Researcher: The target is a helix-turn-helix domain-containing protein from Lactobacillales: MESLQVQLPNDLREATKTMIGDALSEAIKDVQNKNSFPPYLNKGEASAYCGVSRGVFNAWLKKYDIPTIQIDGVSRFRRKALDEFMQQHEK

The starting antibody Fv, numbered sequentially along each chain, is: VH: EVKLLESGGGLVQPGGSQKLSCAASGFEFPFFTMSWVRQAPGKGLEWIGEIDTFSYTINYTPSLKDKFIISRDNAKNTLYLQMSKVRSEDTALYYCARQLRKRLEYWGQGTTLTVSS VL: DIVMTQAAFSNPVTLGTSASISCRSSKSLDALNGDTYLYWYLQKPGQSPQLLIYQATDRFSGVPDRFSSSGSGTDFTLRISRVEAEDVGVYYCAQHLDLPMTFGGGTKLEIK

Predicted structure:
Amino acid sequence: MESLQVQLPNDLREATKTMIGDALSEAIKDVQNKNSFPPYLNKGEASAYCGVSRGVFNAWLKKYDIPTIQIDGVSRFRRKALDEFMQQHEK
Amino acid sequence: EVKLLESGGGLVQPGGSQKLSCAASGFEFPFFTMSWVRQAPGKGLEWIGEIDTFSYTINYTPSLKDKFIISRDNAKNTLYLQMSKVRSEDTALYYCARQLRKRLEYWGQGTTLTVSS
Amino acid sequence: DIVMTQAAFSNPVTLGTSASISCRSSKSLDALNGDTYLYWYLQKPGQSPQLLIYQATDRFSGVPDRFSSSGSGTDFTLRISRVEAEDVGVYYCAQHLDLPMTFGGGTKLEIK
Repeated sequence: MESLQVQLPNDLREATKTMIGDALSEAIKDVQNKNSFPPYLNKGEASAYCGVSRGVFNAWLKKYDIPTIQIDGVSRFRRKALDEFMQQHEK
Repeated sequence: EVKLLESGGGLVQPGGSQKLSCAASGFEFPFFTMSWVRQAPGKGLEWIGEIDTFSYTINYTPSLKDKFIISRDNAKNTLYLQMSKVRSEDTALYYCARQLRKRLEYWGQGTTLTVSS
Repeated sequence: DIVMTQAAFSNPVTLGTSASISCRSSKSLDALNGDTYLYWYLQKPGQSPQLLIYQATDRFSGVPDRFSSSGSGTDFTLRISRVEAEDVGVYYCAQHLDLPMTFGGGTKLEIK
């Protein structure tokens, strides 16, 4: 079985390198953005993660039973629970 | 209006299995922790367990942990209690309740499970 | 498990007077966040339980202001001013600080 050999022109090689570089840059940014919030958030981080003021987030906590982790008087919110909470309100 | 309606009770033989249901309406069911509480005839209230909004955490009274399974279907607004290996001591009125911040705010009317001796 | 202790019966009261129902826990119900995880429920004859008091002192929506609750730590008291016939039933205290949630044995309010 003979293999087909195709030689890429310099312009196509440079375009391919640029596309790979752009894709890598986007992937790095996505990882950095994903890691900007820890997996367990305090109330201020949780409100910022959801894109709302603390006052709005407090109103949500009064109305809904958003899962809360309590350790020695410290409250934390599982990031995945906030994602699920937001997802369930999508229309 | 918040409504909770338990069903699935009745007469069961010792060693048998039963699944209770709690149909919810009048509120956004997925966003509340749900609880099961039972009351044996002439006795007080006994907490069975709870399941949080998205089923990340399910907690039980330890002595019931191996016999009872709590689950929920948020698409159907329904809470479940699966019971196995039932005994006469499990004869009781079974309530579901909507929980908000550790308080059991609204209760259903209950469904009676009777385990024949 | 946290044990919740109540007398099975209150002292009988005359309609229109005050009643008190006591509850004791085997462990402090005060949490580091400043909340107290003590709750009161009423079960009227032939009915499901209903929430009266949460966080030791707060009345649930629709509960008349003649119901009040005080206490902290391990000792709690529910007071009913101007007792009415509709207040007859069994009053349960409960804790939800630690799992499992536990109820007291219930105190039956009696009218003379």

Modeller: All structures and outcomes here are computed predictions, plausible but not verified by measurement.

Researcher: In the first trial, is the VH F54I variant predicted to bind less or more avidly than the starting design?

Modeller: Less avidly. This CDR-H2 mutation trades an aromatic ring for a smaller, branched side chain. Neither design can be placed reliably on the target, so contacts cannot explain the loss. The starting design remains the parent sequence, the best so far, on which each trial builds.

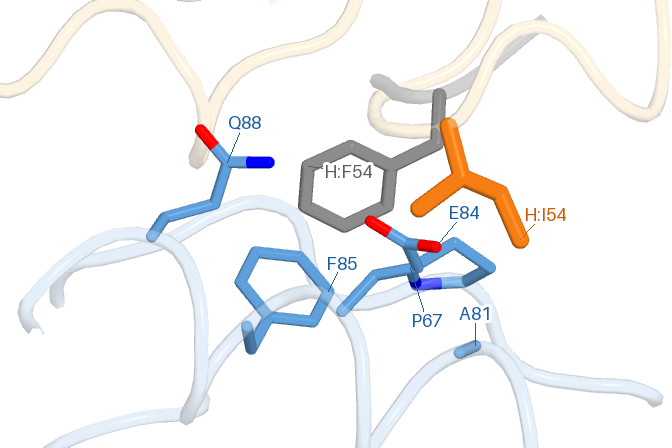
VH F54I, with the old side chain gray, the new one orange, and target P67, A81, E84, F85 and Q88 blue. Throughout, dashed lines are the polar contacts of just the one model drawn; some don't hold up in repeat predictions, and the text doesn't count them.

Researcher: Should the variant combining VH F31W, T33W and R101N with VL N33L bind worse than the parent sequence?

Modeller: Yes, it is predicted to bind worse. CDR-H1 gains two bulky rings, CDR-H3 loses a positive charge and CDR-L1 becomes more hydrophobic. The binding mode is still uncertain, and no single mutation can be blamed.

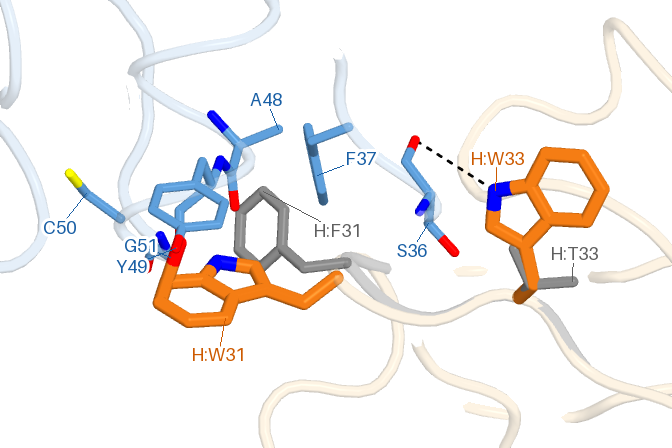
VH F31W and T33W, with the two binders superposed, near target F37, A48, Y49 and C50.

Researcher: State whether VH F31W, F32D, F54I and R101S together are favourable or unfavourable for binding.

Modeller: Unfavourable, by prediction. They alter ring size, aromatic content and charge across the three VH loops, but without a trustworthy placement before or after, the cause stays open.

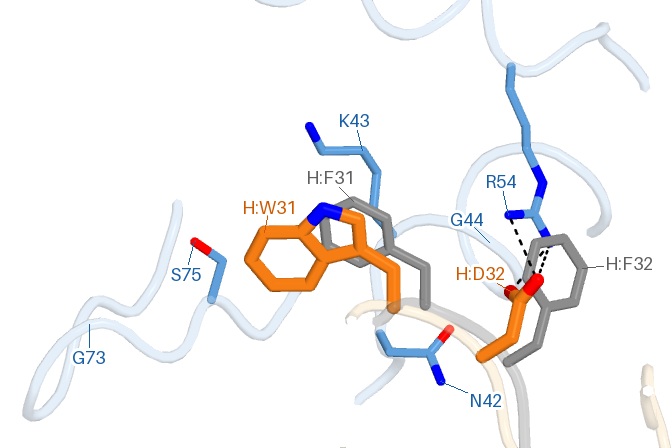
VH F31W and F32D, with the two binders superposed, near target N42, K43, R54 and S75.

Researcher: Does VH L100K improve binding to the target?

Modeller: No, it makes predicted binding worse. A hydrophobic CDR-H3 side chain becomes long and positively charged. Neither version settles convincingly on the target, so there are no contacts to compare.

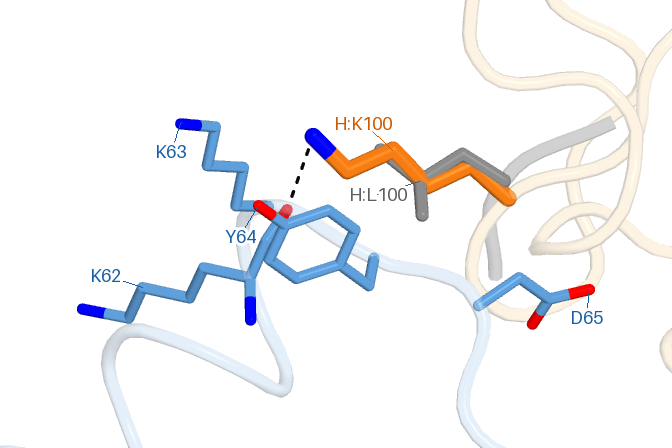
VH L100K beside target K62, K63, Y64 and D65.

Researcher: Does VH R101V make the binder stick better?

Modeller: No, it is expected to weaken binding. Valine removes the reach and charge of this CDR-H3 arginine, though with both complexes uncertain I cannot say which matters. The parent sequence is still the starting design.

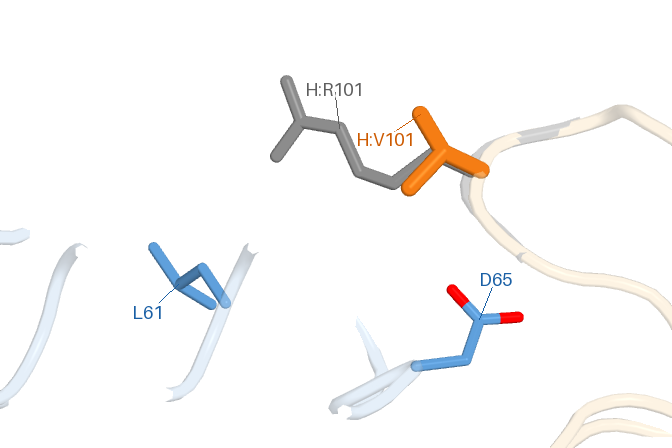
VH R101V beside target L61 and D65.

Researcher: Is the VH T53S variant expected to keep, gain or lose binding?

Modeller: It is expected to gain binding, and it becomes the parent sequence. The binder previously had no dependable placement. Now VH S53, in CDR-H2, hydrogen-bonds to the backbone of target D65 and rests against target P67, both loop residues. Serine keeps threonine's hydroxyl but lacks its methyl group, which suggests that a smaller side chain lets the two loops come together.

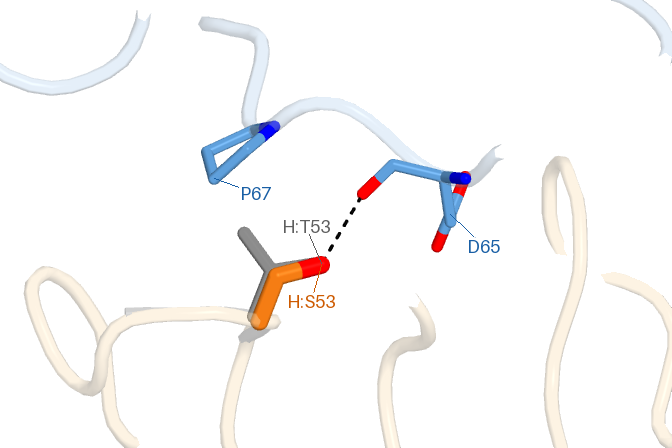
VH T53S, with the two binders superposed, beside target D65 and P67.

Researcher: Does the VH T33S variant bind less or more avidly than this parent sequence?

Modeller: More avidly, by prediction, so the mutation is carried forward. Threonine and serine at this CDR-H1 position both hydrogen-bond to target D65, so the contacts do not explain the gain. Losing the methyl may simply let the hydroxyl meet the aspartate more comfortably.

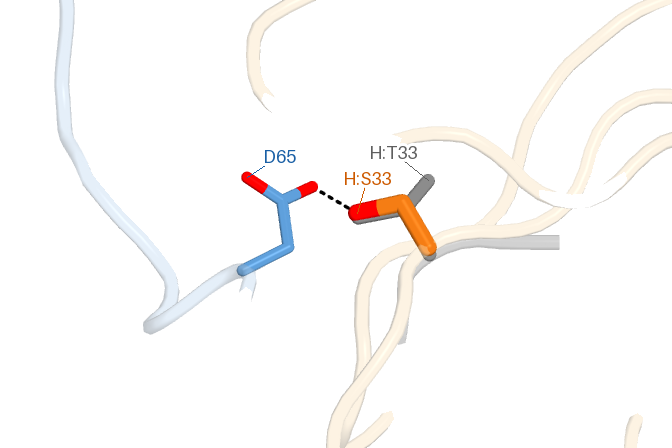
VH T33S beside target D65.

Researcher: Should VH R101E bind worse than the parent sequence?

Modeller: Yes, the prediction is far worse. The arginine hydrogen-bonds to the backbone of target L61 and lies against target K62, both in a helix, while its own backbone bonds to target D65. With glutamate, the binder loses its reliable placement. A carboxylate cannot donate a hydrogen bond to a backbone carbonyl, and it may also be repelled by target D65.

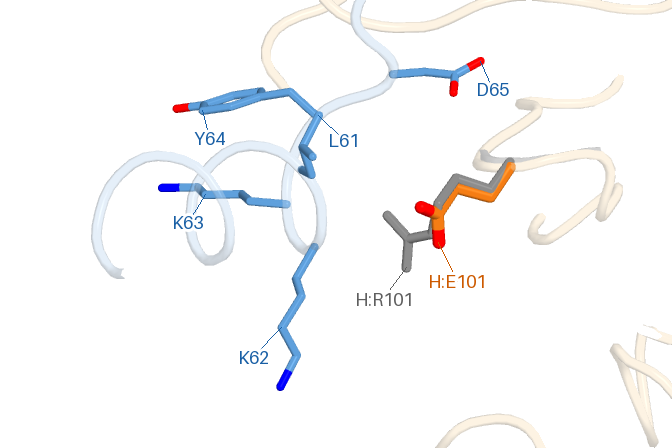
VH R101E, overlaid on the parent complex, beside target L61, K62, K63, Y64 and D65.

Researcher: Is the combination of VH S53A, T57E and R101Q with VL N33D favourable or unfavourable?

Modeller: It is predicted to be favourable, and all four enter the parent sequence. In CDR-H2, VH T57 only grazes target R78, whereas glutamate forms a salt bridge with it. VH Q101 gives up the contact with target K62 but keeps the hydrogen bonds to target L61 and D65; its amide, like arginine, can act as a donor.

VH A53 loses the bond to the target D65 backbone yet stays against target P67, so that hydroxyl appears dispensable. VL residue 33 touches target G73 before and after. The salt bridge is a plausible source of the gain, but no variant isolates it.

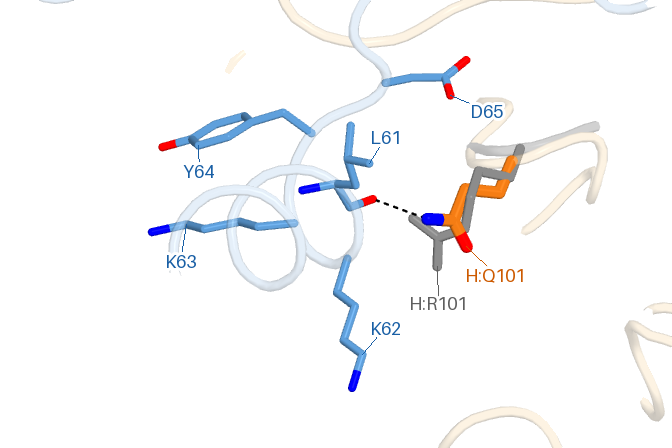
VH R101Q beside target L61, K62, K63, Y64 and D65.

Researcher: Do VH F32P and Q99P, together with VL D30E and L32I, improve binding?

Modeller: No, predicted binding is far worse. In the parent sequence, VH F32 leans on target K63 and VH Q99 just brushes target D65. VL L32 meets target V74 and shares a backbone-to-backbone hydrogen bond with target D72, while VL D30 has no consistent contact. The variant has no credible binding mode. Prolines restrict the backbone and could distort CDR-H1 and CDR-H3, but their effects cannot be separated from those of the VL mutations.

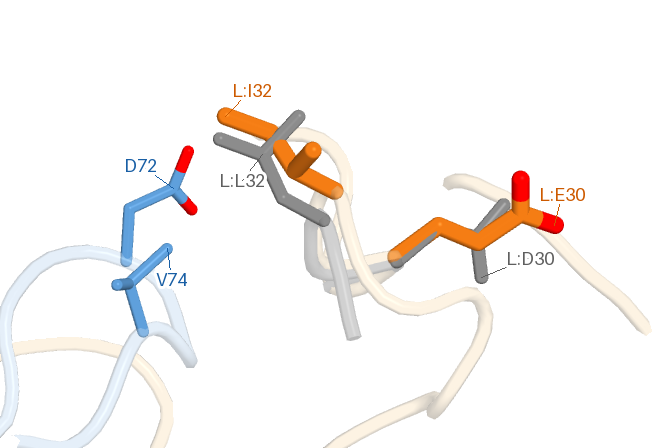
VL L32I and D30E, overlaid on the parent complex, near target D72 and V74.

Researcher: Does VH Y56F make the binder stick better?

Modeller: Yes, it improves modelled binding and is kept. Either ring at this CDR-H2 position nestles against target P67, R78, K80 and A81. Tyrosine also hydrogen-bonds to the backbone of target K80, yet the design fares better without that bond. Perhaps it does not repay the cost of stripping water from the hydroxyl.

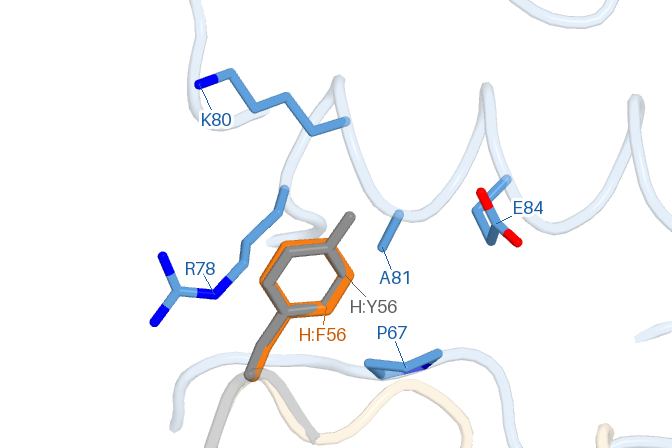
VH Y56F among target P67, R78, K80, A81 and E84.

Researcher: Is VH F56I expected to keep, gain or lose binding?

Modeller: It is expected to lose a great deal. Isoleucine still meets target R78, K80 and A81 but no longer reaches target P67, suggesting that the ring is needed to span this patch. Elsewhere, VL A31 gains contact with target G73 and VL Y37 with target Q70, while VL D98 comes close to target D72, where the like charges may repel.

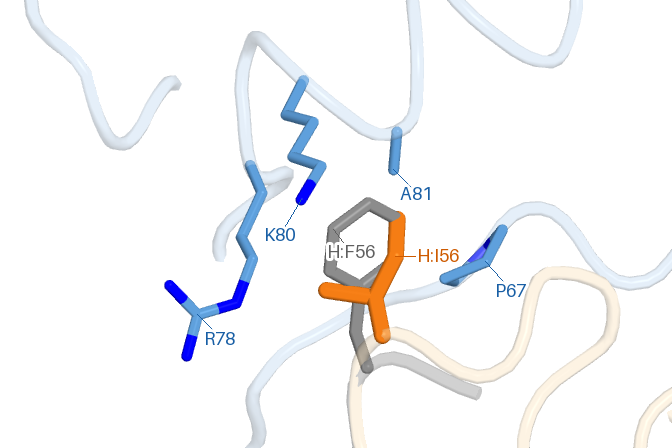
VH F56I among target P67, R78, K80 and A81.

Researcher: Is the VL D33F variant predicted to bind less or more avidly than the parent sequence?

Modeller: Far less avidly. The CDR-L1 aspartate sits against target G73, whereas phenylalanine only skims target G73 and V74. Neighbouring VL L32 also shifts its packing from target V74 to D72. This glycine-containing turn probably offers no pocket for a large ring, so the binder loop shifts.

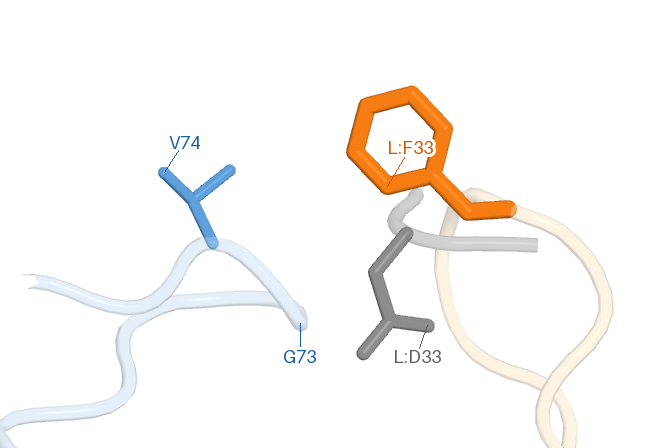
VL D33F beside target G73 and V74.

Researcher: Should VH D52I bind worse than the parent sequence?

Modeller: Yes, much worse in the prediction. Both side chains at this CDR-H2 position touch target P67. However, VH F32 loses its contact with target K63, while VL Y37 gains a hydrogen bond to target Q70. The branched, nonpolar residue may change how the binder sits, though the local contact does not explain so large a loss.

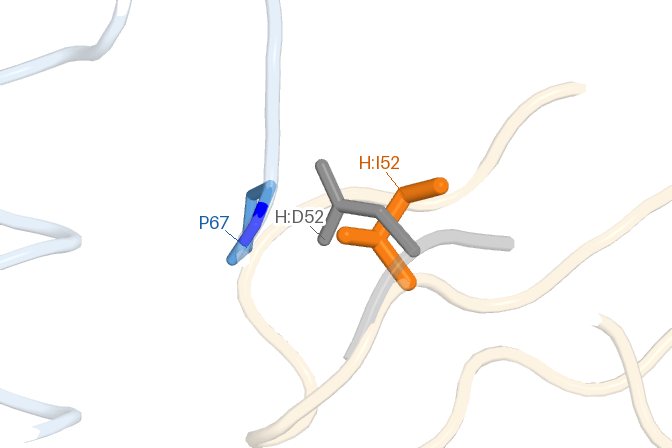
VH D52I beside target P67.

Researcher: State whether VH F31T is favourable or unfavourable for binding.

Modeller: Strongly unfavourable, as modelled. This CDR-H1 phenylalanine lies among target Y64, F85, Q88 and H89, and its backbone hydrogen-bonds to that of target D65. With threonine, no dependable complex emerges. A short polar side chain presumably cannot fill this largely aromatic site, which points to the ring as an anchor.

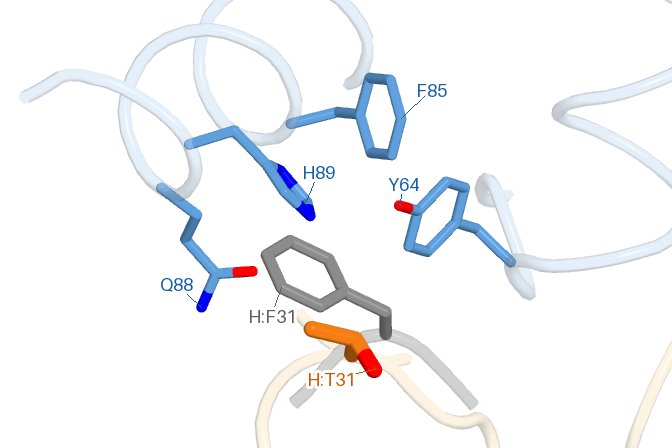
VH F31T among target Y64, F85, Q88 and H89.

Researcher: Does VH F56W improve binding?

Modeller: No, computed binding is far worse. Tryptophan retains contact with target R78, K80 and A81 and adds target E84, but both it and VH A53 lose target P67. The larger ring may push CDR-H2 away from the proline. Isoleucine at this position also loses that contact, so fit seems to matter more than hydrophobic bulk.

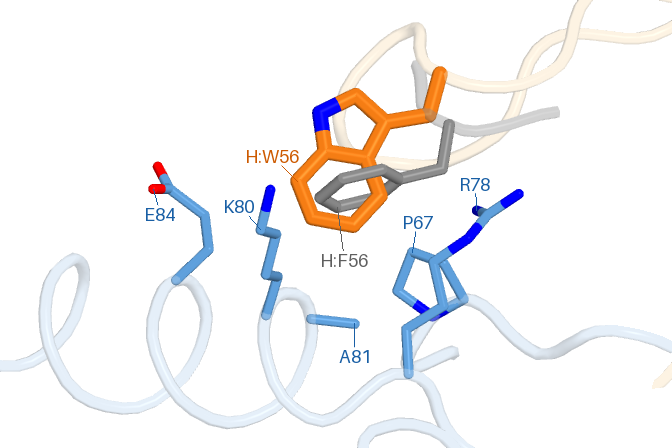
VH F56W among target P67, R78, K80, A81 and E84.

Researcher: Which design is best overall?

Modeller: The one carrying VH T33S, T53A (by way of serine), Y56F, T57E and R101Q, with VL N33D. It is predicted to bind far better than the starting design, with moderate confidence in its interface: VH: EVKLLESGGGLVQPGGSQKLSCAASGFEFPFFSMSWVRQAPGKGLEWIGEIDAFSFEINYTPSLKDKFIISRDNAKNTLYLQMSKVRSEDTALYYCARQLQKRLEYWGQGTTLTVSS VL: DIVMTQAAFSNPVTLGTSASISCRSSKSLDALDGDTYLYWYLQKPGQSPQLLIYQATDRFSGVPDRFSSSGSGTDFTLRISRVEAEDVGVYYCAQHLDLPMTFGGGTKLEIK

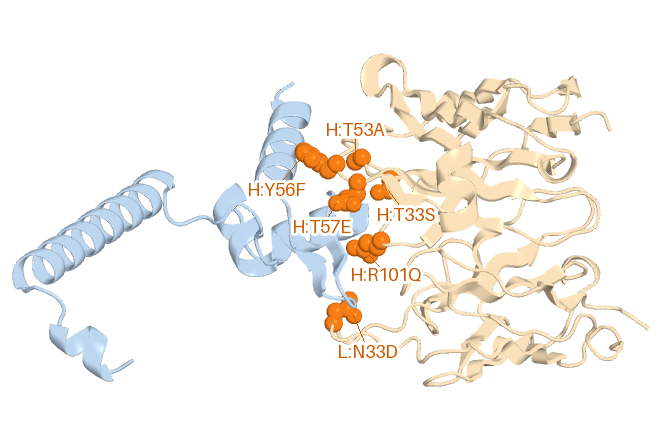
The final complex, with the target pale blue, the binder pale orange and the side chains that differ from the start as orange spheres.

Researcher: What does this target want from a binder?

Modeller: The predictions favour aromatic rings against the target's Y64 to P67 loop and the nearby helix. VH F31 sits by target Y64 and F85, VH F54 covers target P67, A81, E84 and F85, and VH F56 spans target P67 and A81, with phenylalanine the best residue tried there. Small side chains are preferred close to that loop: serine at VH 33 for target D65, and alanine or serine at VH 53, beside VH D52, for target P67.

Around this core, the favoured design has a hydrogen-bond donor at VH 101 for the target L61 backbone and glutamate at VH 57 for target R78, though the salt bridge's own contribution is untested. VH E28, F32 and L100 cover target K63 to D65, while VL L32 and D33 meet target V74 and G73.

The predictions argue against removing the ring at VH 31, placing isoleucine or tryptophan at VH 56, putting glutamate or valine at VH 101, and replacing the aspartates at VH 52 or VL 33 with bulky hydrophobic residues. Prolines in the VH contact loops are also suspect, although that evidence comes only from a combined trial.